A binder for this site on an FHA domain-containing protein from Myxococcia faces a mixed surface, where arginines, acidic side chains and leucines lie close together on strands and loops. It must cover nonpolar groups while compensating any charges that it shields from water. The binder here is a nanobody (VHH) of 118 residues. All structures and effects described are predictions, and none comes from a binding measurement.

Target sequence: MHDGRTKRVEADFSDRAGDFLANHCATLIMASGPAAGMEWSLHGARSLAGRSPKAAIELDDRSVSLEHAVFELTGSGFGVRDLASTNGVRVNGEQALSAGLEHGDRIQLGDCELRYVVEDRPKKPKAWSVEDGAR

Starting nanobody: QVQLVETGGGLVQPGGSLKLSCAASGSISGIIVRGWYRQAPGKQRELVATMGRDGNTNSEDSVKGRFTISRDNAKNTVYLQMNSLKPEDTAVYYCNALDTLYGIEDYWGQGTQVTVSS

Predicted starting complex, target first:
């Protein structure tokens, strides 16, 4: 018996994925080519990557599909999901429909290579108290 | 606003076939990817097959050659044709839609059970 409404399967997502973003910053960095060093912060639950001007991670390369992949927040950090792109998604050289990401992973979308970087968020300002401000 | 309803699941013997349907209704403008996931007891949900806005498809290696994803745009319906079914294909199958127009949001159906058993 179904009431016809689409269920959201993201209950675990909101509980644990929010904790990840509260404590960490995740960044994609272009590893090569004319745009090497360009960065995109991953702020939301899902970020589109592709040649489309609407993509949060816009990649100006003919080898990249308009809607190539989505970076999506999971309970332990981000993963990447191929959107049936022409040239696929590779993580550390391995082709995948989807994969969880770890700090330092290299993600290839067509001929574009990105590096996934995770850093701890700054804690409370250290200027206030000795115990809270332990440097 | 998007509703996804899966049908076509059931009990089938090994080697058999099923065709799953996912009918989409409501505000479907901006939906770009429809895919099928499955979740077996005790396992995490896994992506089985995807279809892009341009009609390109891809599928997980374990189902390549056996499962085919397709779309009928006039009916707003996506299908998963499953052939040569094996006991390890037993799972709840969920269809998925991705909205890229007003944000990046996934939508899920309630799932349809597929059981492959002698």
């Amino acid at each position: 018996m179904h009431d016809g409404r689409t269920k959201r399967v993201e209950a675990d997502f909101s509980d644990r994925a929010g904790d990840f973003l509260a404590n960490h910053c995740a960044t994609l960095i272009m590893a090569s080519g004319p745009a090497a060093g360009m960065e995109w912060s991953l702020h939301g639950a899902r970020s589109l990557a592709g040649r489309s001007p609407k993509a949060a991670i816009e990649l100006d390369d003919r080898s990249v599909s308009l809607e190539h992949a989505v970076f999506e927040l999971t309970g332990s950090g981000f993963g990447v999901r191929d959107l049936a792109s022409t040239n696929g998604v590779r993580v550390n050289g391995e082709q995948a429909l989807s994969a969880g990401l770890e700090h330092g992973d290299r993600i290839q979308l067509g001929d574009c290579e990105l590096r996934y970087v995770v850093e701890d968020r700054p804690k409370k300002p250290k200027a206030w108290s000795v115990e809270d401000g332990a440097r | 606003q998007v509703q996804l309803v899966e049908t076509g699941g059931g009990l089938v013997q090994p080697g058999g076939s099923l065709k799953l349907s996912c009918a989409a209704s409501g505000s479907i403008s901006g939906i770009i990817v429809r895919g099928w996931y499955r979740q077996a007891p005790g396992k995490q949900r896994e992506l089985v097959a995807t279809m892009g806005r341009d009609g390109n498809t891809n599928s997980e290696d374990s189902v390549k050659g056996r499962f085919t994803i397709s779309r009928d745009n006039a009916k707003n319906t996506v299908y998963l044709q499953m052939n040569s079914l094996k006991p390890e294909d037993t799972a709840v199958y969920y269809c998925n839609a991705l909205d890229t127009l007003y944000g990046i949001e996934d939508y899920w159906g309630q799932g349809t059970q597929v059981t492959v058993s002698s």

Both chains are numbered sequentially, without an antibody numbering scheme. Each variant is made from the running best, initially the starting nanobody, and compared with it. Mutations are always in the binder.

## Variant 1: Asp106Tyr

Asp106Tyr, in CDR3, is predicted to bind far more weakly. Aspartate forms salt bridges with target Arg46 and Arg81, despite the like charge of target Glu72 nearby. With tyrosine, no reliable binding arrangement emerges, suggesting that the bridges outweigh that repulsion.

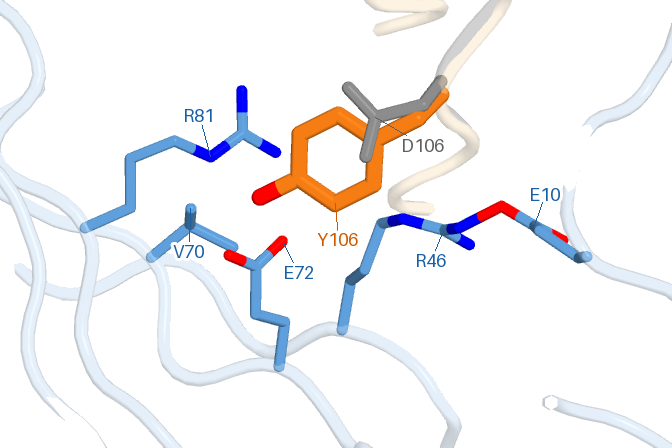
Asp106Tyr laid onto the earlier pose near target Arg46, Glu72 and Arg81, with the old side chain gray, the new one orange and target residues blue. These views use one predicted model apiece and draw its polar contacts as dashes; the discussion ignores those that don't recur across predictions.

## Variant 2: Ile32Arg

With Ile32Arg in CDR1, the modelled interface deteriorates sharply. Isoleucine has no consistent target contact here, yet the arginine variant cannot be placed with confidence. Lost contacts do not explain this, though a long, charged chain may disturb the loop.

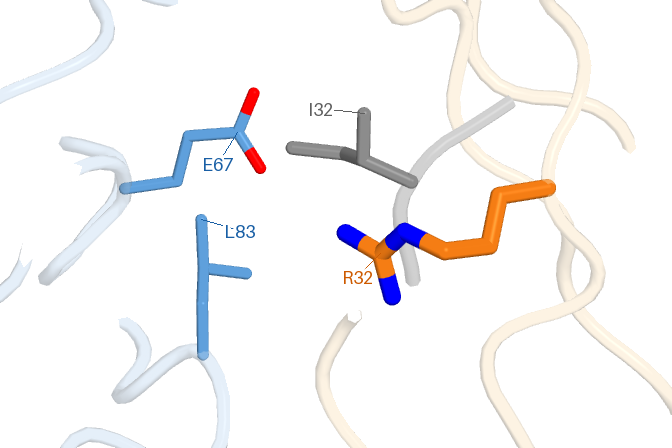
Ile32Arg superimposed on the earlier pose, with target Glu67 and Leu83.

## Variant 3: Leu98Asp

The CDR3 mutation Leu98Asp is expected to give a much weaker binder. Leucine rests against target Leu83, whereas aspartate leaves the binding mode uncertain. A carboxylate is costly to strip of water, and a hydrocarbon neighbour probably offers it little in return.

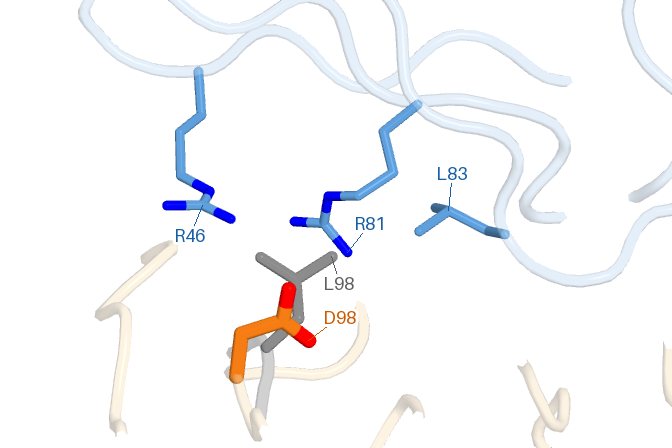
Leu98Asp with target Arg46, Arg81 and Leu83.

## Variant 4: Thr50Tyr, Arg53Tyr, Asn56Tyr, Ser59Leu

Together, the CDR2 mutations Thr50Tyr, Arg53Tyr, Asn56Tyr and Ser59Leu are predicted to weaken binding greatly. Beforehand, Thr50 lies against target Ala84, Arg53 pairs with target Glu67, Asn56 skims the target loop from Ala84 to Thr86, and Ser59 grazes target Leu97. Afterwards, no dependable complex is found. Added bulk and the lost charge are both plausible causes.

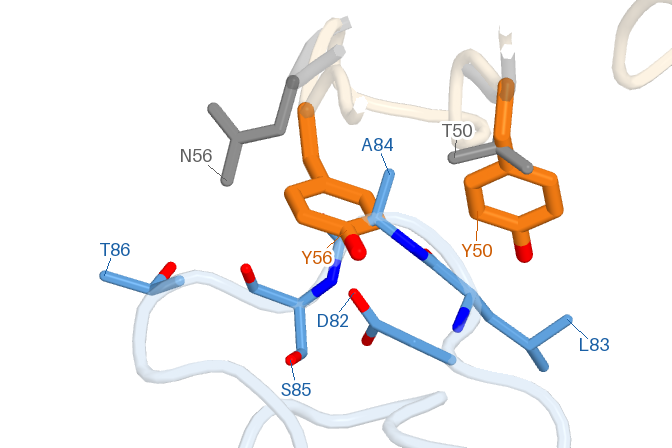
Asn56Tyr and Thr50Tyr overlaid on the earlier pose, beside target residues Asp82 to Thr86.

## Variant 5: Ser59Asn

Ser59Asn, in CDR2, is predicted to bind far more tightly. Both serine and asparagine only brush target Leu97, so the contacts at this position do not account for the gain. The variant becomes the running best.

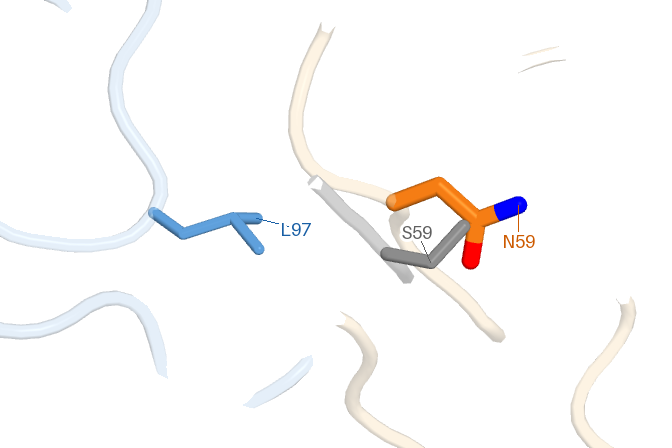
Ser59Asn beside target Leu97.

## Variant 6: Gly52Ala, Asn58Arg, Asn59Ser, Ile104Leu

The modelled interface improves plainly with Gly52Ala, Asn58Arg and Asn59Ser in CDR2, combined with Ile104Leu in CDR3. Asn58 hydrogen-bonds to target Asp82 and the Ser85 backbone, and contacts Leu97. Arg58 instead forms a salt bridge with Asp82, lies along Ala84 and Gly88, and hydrogen-bonds to the backbone of Ser85 and Thr86. Its long reach and many donors seem well suited to this loop.

Leu104 retains the backbone hydrogen bond to target Arg46 and the packing against Arg46 and Leu48, and adds Ser47. Ala52 lightly meets target Leu83 as well as Ala84, while position 59, serine again, stays marginal. No one mutation can be credited, and all are carried forward.

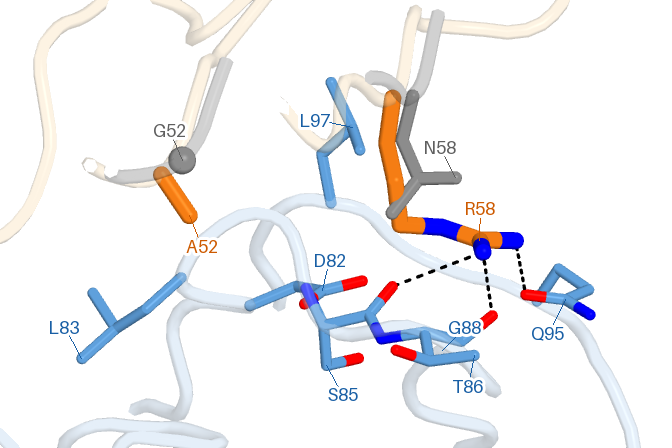
Asn58Arg and Gly52Ala, with target residues including Asp82, Leu83, Ser85, Thr86 and Gly88.

## Variant 7: Ile32Lys

A much weaker binder is expected from Ile32Lys. In the running best, this CDR1 isoleucine leans on target Glu67. Lysine might seem a natural partner for glutamate, but it yields no reliable complex. As with arginine, the position may need a branched, nonpolar side chain more than a positive charge.

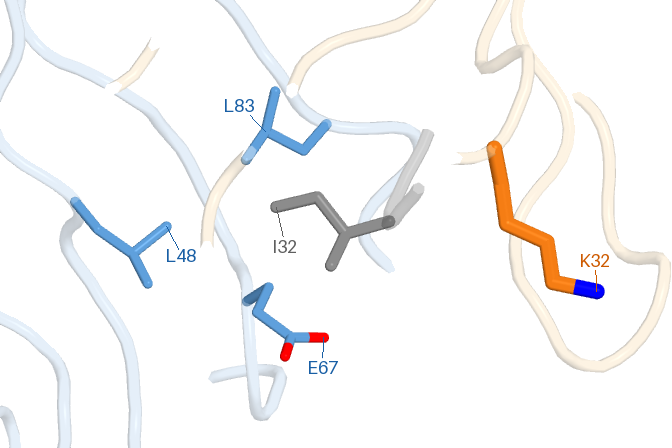
Ile32Lys laid onto the earlier pose, with target Leu48, Glu67 and Leu83.

## Variant 8: Arg58Val

Arg58Val, in CDR2, is predicted to bind more weakly. Valine contacts target Ala84 and Leu97 but cannot supply the salt bridge to Asp82 or the hydrogen bonds to the loop backbone. The nanobody shifts, its Leu47 parting from target Arg81 and its Thr50 from Ala84. Arginine's polar contacts therefore appear to help hold the orientation.

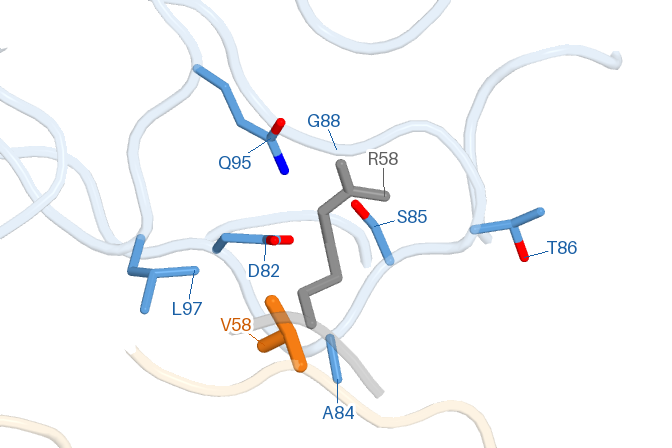
Arg58Val with target Asp82, Ala84, Ser85, Thr86 and Leu97.

## Variant 9: Asp106Trp

Under Asp106Trp, the modelled interface deteriorates severely. The CDR3 salt bridges to target Arg46 and Arg81 are given up, and no trustworthy arrangement replaces them. Aromatic rings can stack on arginine, but that seems a poor substitute for a carboxylate here.

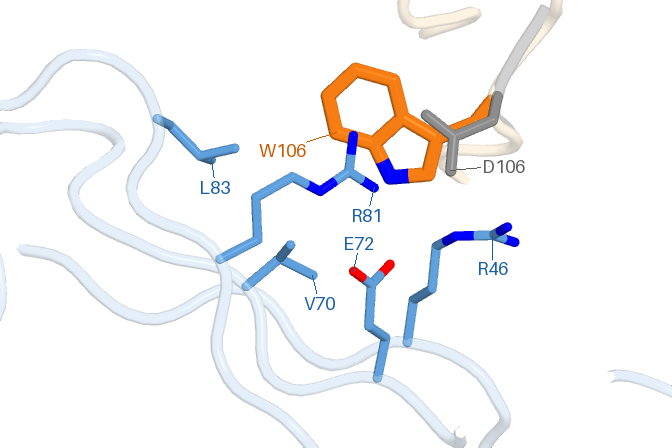
Asp106Trp superimposed on the earlier pose, near target Arg46, Glu72 and Arg81.

## Variant 10: Arg53Met

The Arg53Met variant, altered in CDR2, is expected to be a far weaker binder. Arginine forms a salt bridge with target Glu67, whereas methionine, long but neutral, finds no lasting partner. Binder Leu104 also loses its backbone hydrogen bond to target Arg46, hinting that this charge pair steadies distant parts of the interface.

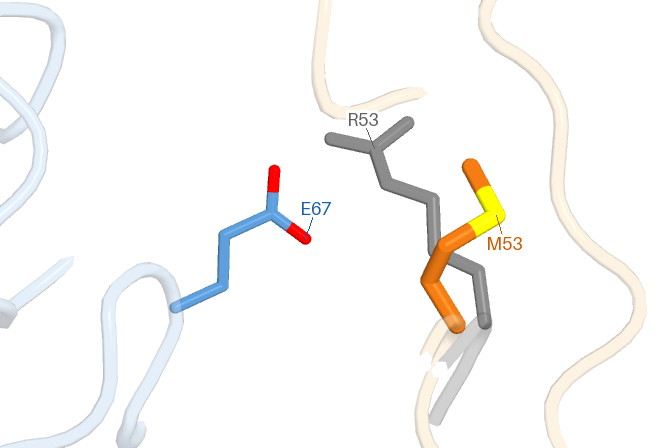
Arg53Met beside target Glu67.

## Variant 11: Val33Ile, Arg53Gln, Asn56Gln, Ser59Thr

Combining Val33Ile in CDR1 with Arg53Gln, Asn56Gln and Ser59Thr in CDR2 gives much weaker predicted binding. In the running best, Val33 meets target Leu83, Arg53 pairs with Glu67, Asn56 hydrogen-bonds to the backbone of Ala84 and Ser85, and Ser59 grazes Leu97. The variant has no well-defined placement. Losing the Arg53 charge could suffice, although the other mutations may contribute.

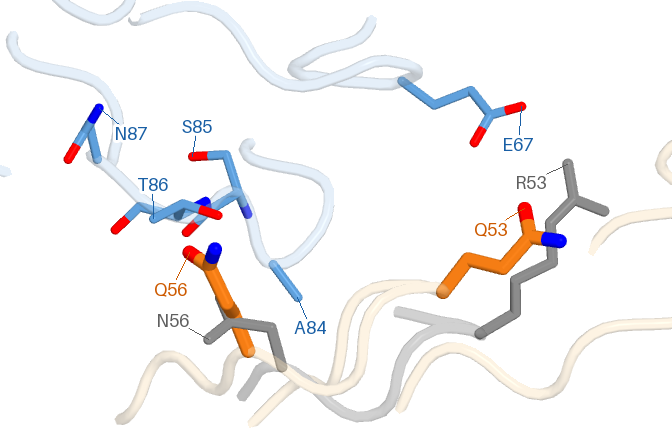
Asn56Gln and Arg53Gln overlaid on the earlier pose, with target Glu67 and Ala84 to Asn87.

## Variant 12: Thr50Ile

Thr50Ile, in CDR2, leaves predicted binding essentially unchanged. Threonine contacts target Ala84, while isoleucine also reaches Asp82 and Leu83, and the nanobody moves. The wider contact brings no net benefit, perhaps because the movement offsets it. The running best keeps threonine.

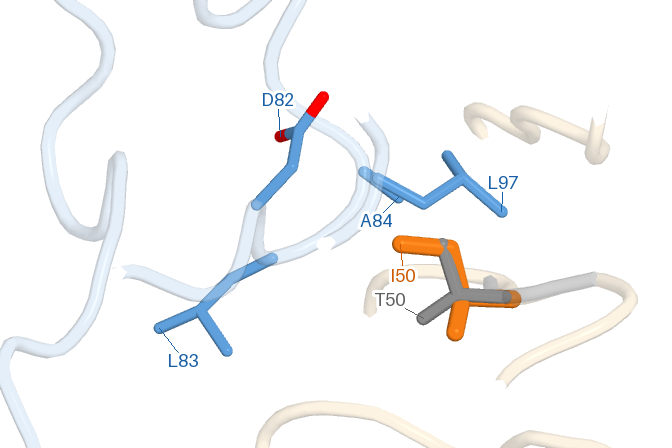
Thr50Ile with target Asp82, Leu83, Ala84 and Leu97.

## Variant 13: Ala52Tyr

Ala52Tyr, also in CDR2, is predicted to bind much more weakly. Alanine makes only glancing contact with target Leu83 and Ala84, and tyrosine leaves the complex poorly defined. A light contact need not imply spare room, and the ring is probably too large.

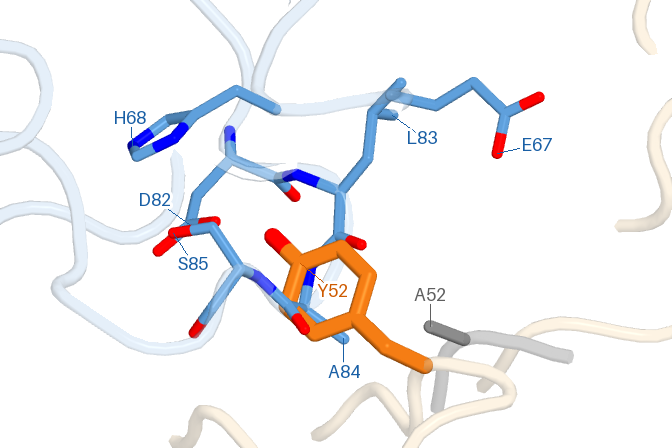
Ala52Tyr laid onto the earlier pose, near target Glu67, His68, Leu83 and Ala84.

## Variant 14: Arg58Lys, Ser59Gly, Asn96Ile, Leu104Asp

The modelled interface deteriorates greatly with Arg58Lys and Ser59Gly in CDR2 plus Asn96Ile and Leu104Asp in CDR3. No credible complex results. Lysine keeps the charge that pairs with target Asp82 but has fewer donors for the loop backbone, and glycine removes a side chain that just reaches Leu97. Isoleucine cannot reproduce the Asn96 hydrogen bond to target Arg81, and aspartate puts a charge where leucine meets target Leu48. These effects cannot be separated.

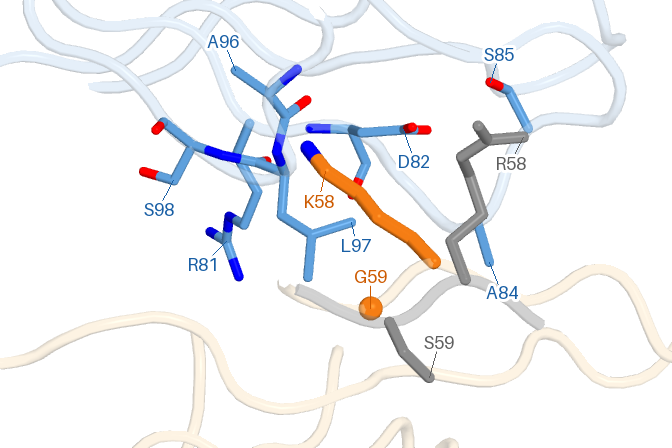
Arg58Lys and Ser59Gly superimposed on the earlier pose, with target residues including Asp82, Ser85 and Leu97.

## Variant 15: Asp106Asn

Asp106Asn is expected to be a far weaker binder. Asparagine nearly matches aspartate in shape but cannot form its salt bridges with target Arg46 and Arg81, and the binding mode becomes uncertain. This points to charge as the main requirement at this CDR3 position.

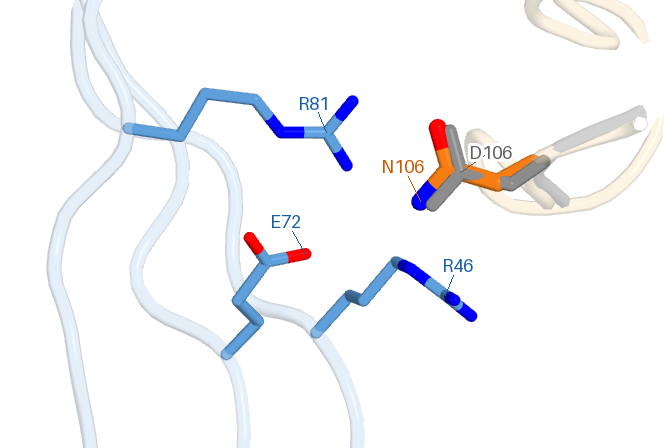
Asp106Asn overlaid on the earlier pose, with target Arg46, Glu72 and Arg81.

## Variant 16: Ala52Leu, Asn56Ser, Ser59Thr, Asp106Arg

Ala52Leu, Asn56Ser and Ser59Thr in CDR2, together with Asp106Arg in CDR3, are predicted to weaken binding drastically. The variant cannot be positioned reliably. Arg106 would face target Arg46 and Arg81 with a like charge, a probable but unisolated cause. Leucine may also crowd target Ala84, and serine may fall short of the backbone that Asn56 binds, while position 59 has little contact to lose.

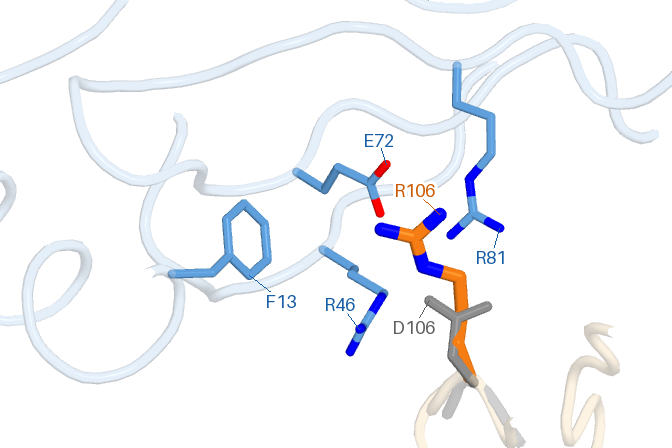
Asp106Arg laid onto the earlier pose, with target Phe13, Arg46, Glu72 and Arg81.

## Variant 17: Val33Ala

Val33Ala, in CDR1, is predicted to bind more tightly. Alanine preserves valine's contact with target Leu83, and binder Leu98 now also reaches target Val70. The smaller side chain may let the nonpolar surfaces settle closer. This mutation is kept.

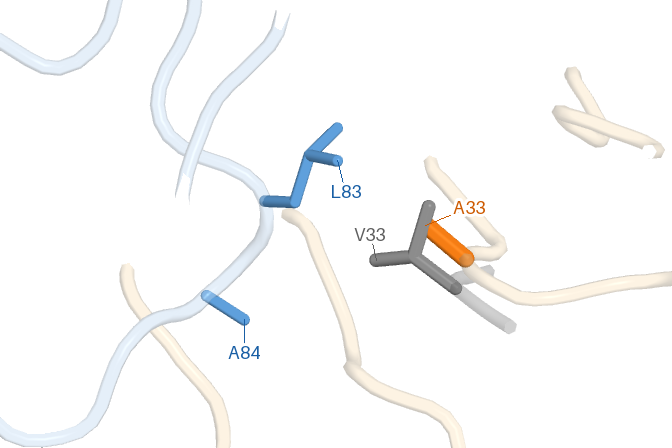
Val33Ala beside target Leu83 and Ala84.

## The resulting design and what the target favors

The best design overall carries Val33Ala, Gly52Ala, Asn58Arg and Ile104Leu. It has a confidently modelled interface and is expected to be a far stronger binder than the starting nanobody.

Final nanobody: QVQLVETGGGLVQPGGSLKLSCAASGSISGIIARGWYRQAPGKQRELVATMARDGNTRSEDSVKGRFTISRDNAKNTVYLQMNSLKPEDTAVYYCNALDTLYGLEDYWGQGTQVTVSS

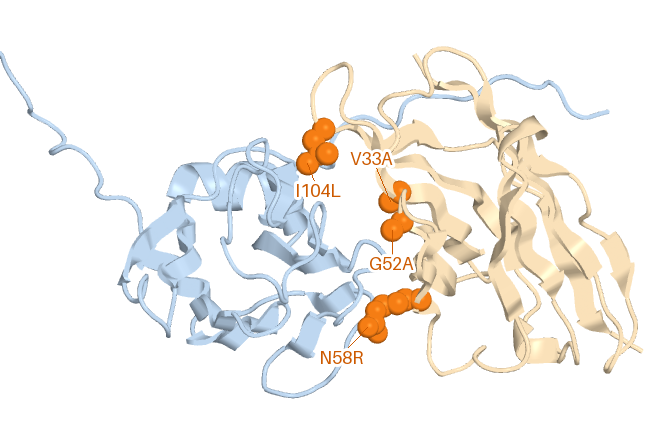
The whole final complex, with the target pale blue, the binder pale orange and side chains that differ from the start as orange spheres.

The predictions favor matched charges around a closely fitted nonpolar patch. Binder Asp106 answers target Arg46 and Arg81, Arg53 pairs with target Glu67, and Arg58 engages target Asp82 and the neighbouring loop backbone. On the patch, they favor leucine at binder position 98, against target Val70 and Leu83, with alanines at 33 and 52 and isoleucine retained at 32.

Other binder contacts are present but were not tested singly. Glu105 pairs with target Arg46, Leu104 lies along Arg46 to Leu48, and Asn56 binds the loop backbone. Asn96 and framework Tyr37 hydrogen-bond to target Arg81, and framework Leu47 covers Arg81 and Leu97. Position 50 accepts threonine or isoleucine, and the effect of position 59 remains unexplained.

The predictions argue against neutralizing binder positions 53, 58 or 106, introducing a positive charge at 32 or a negative one at 98, and placing a large ring at 52.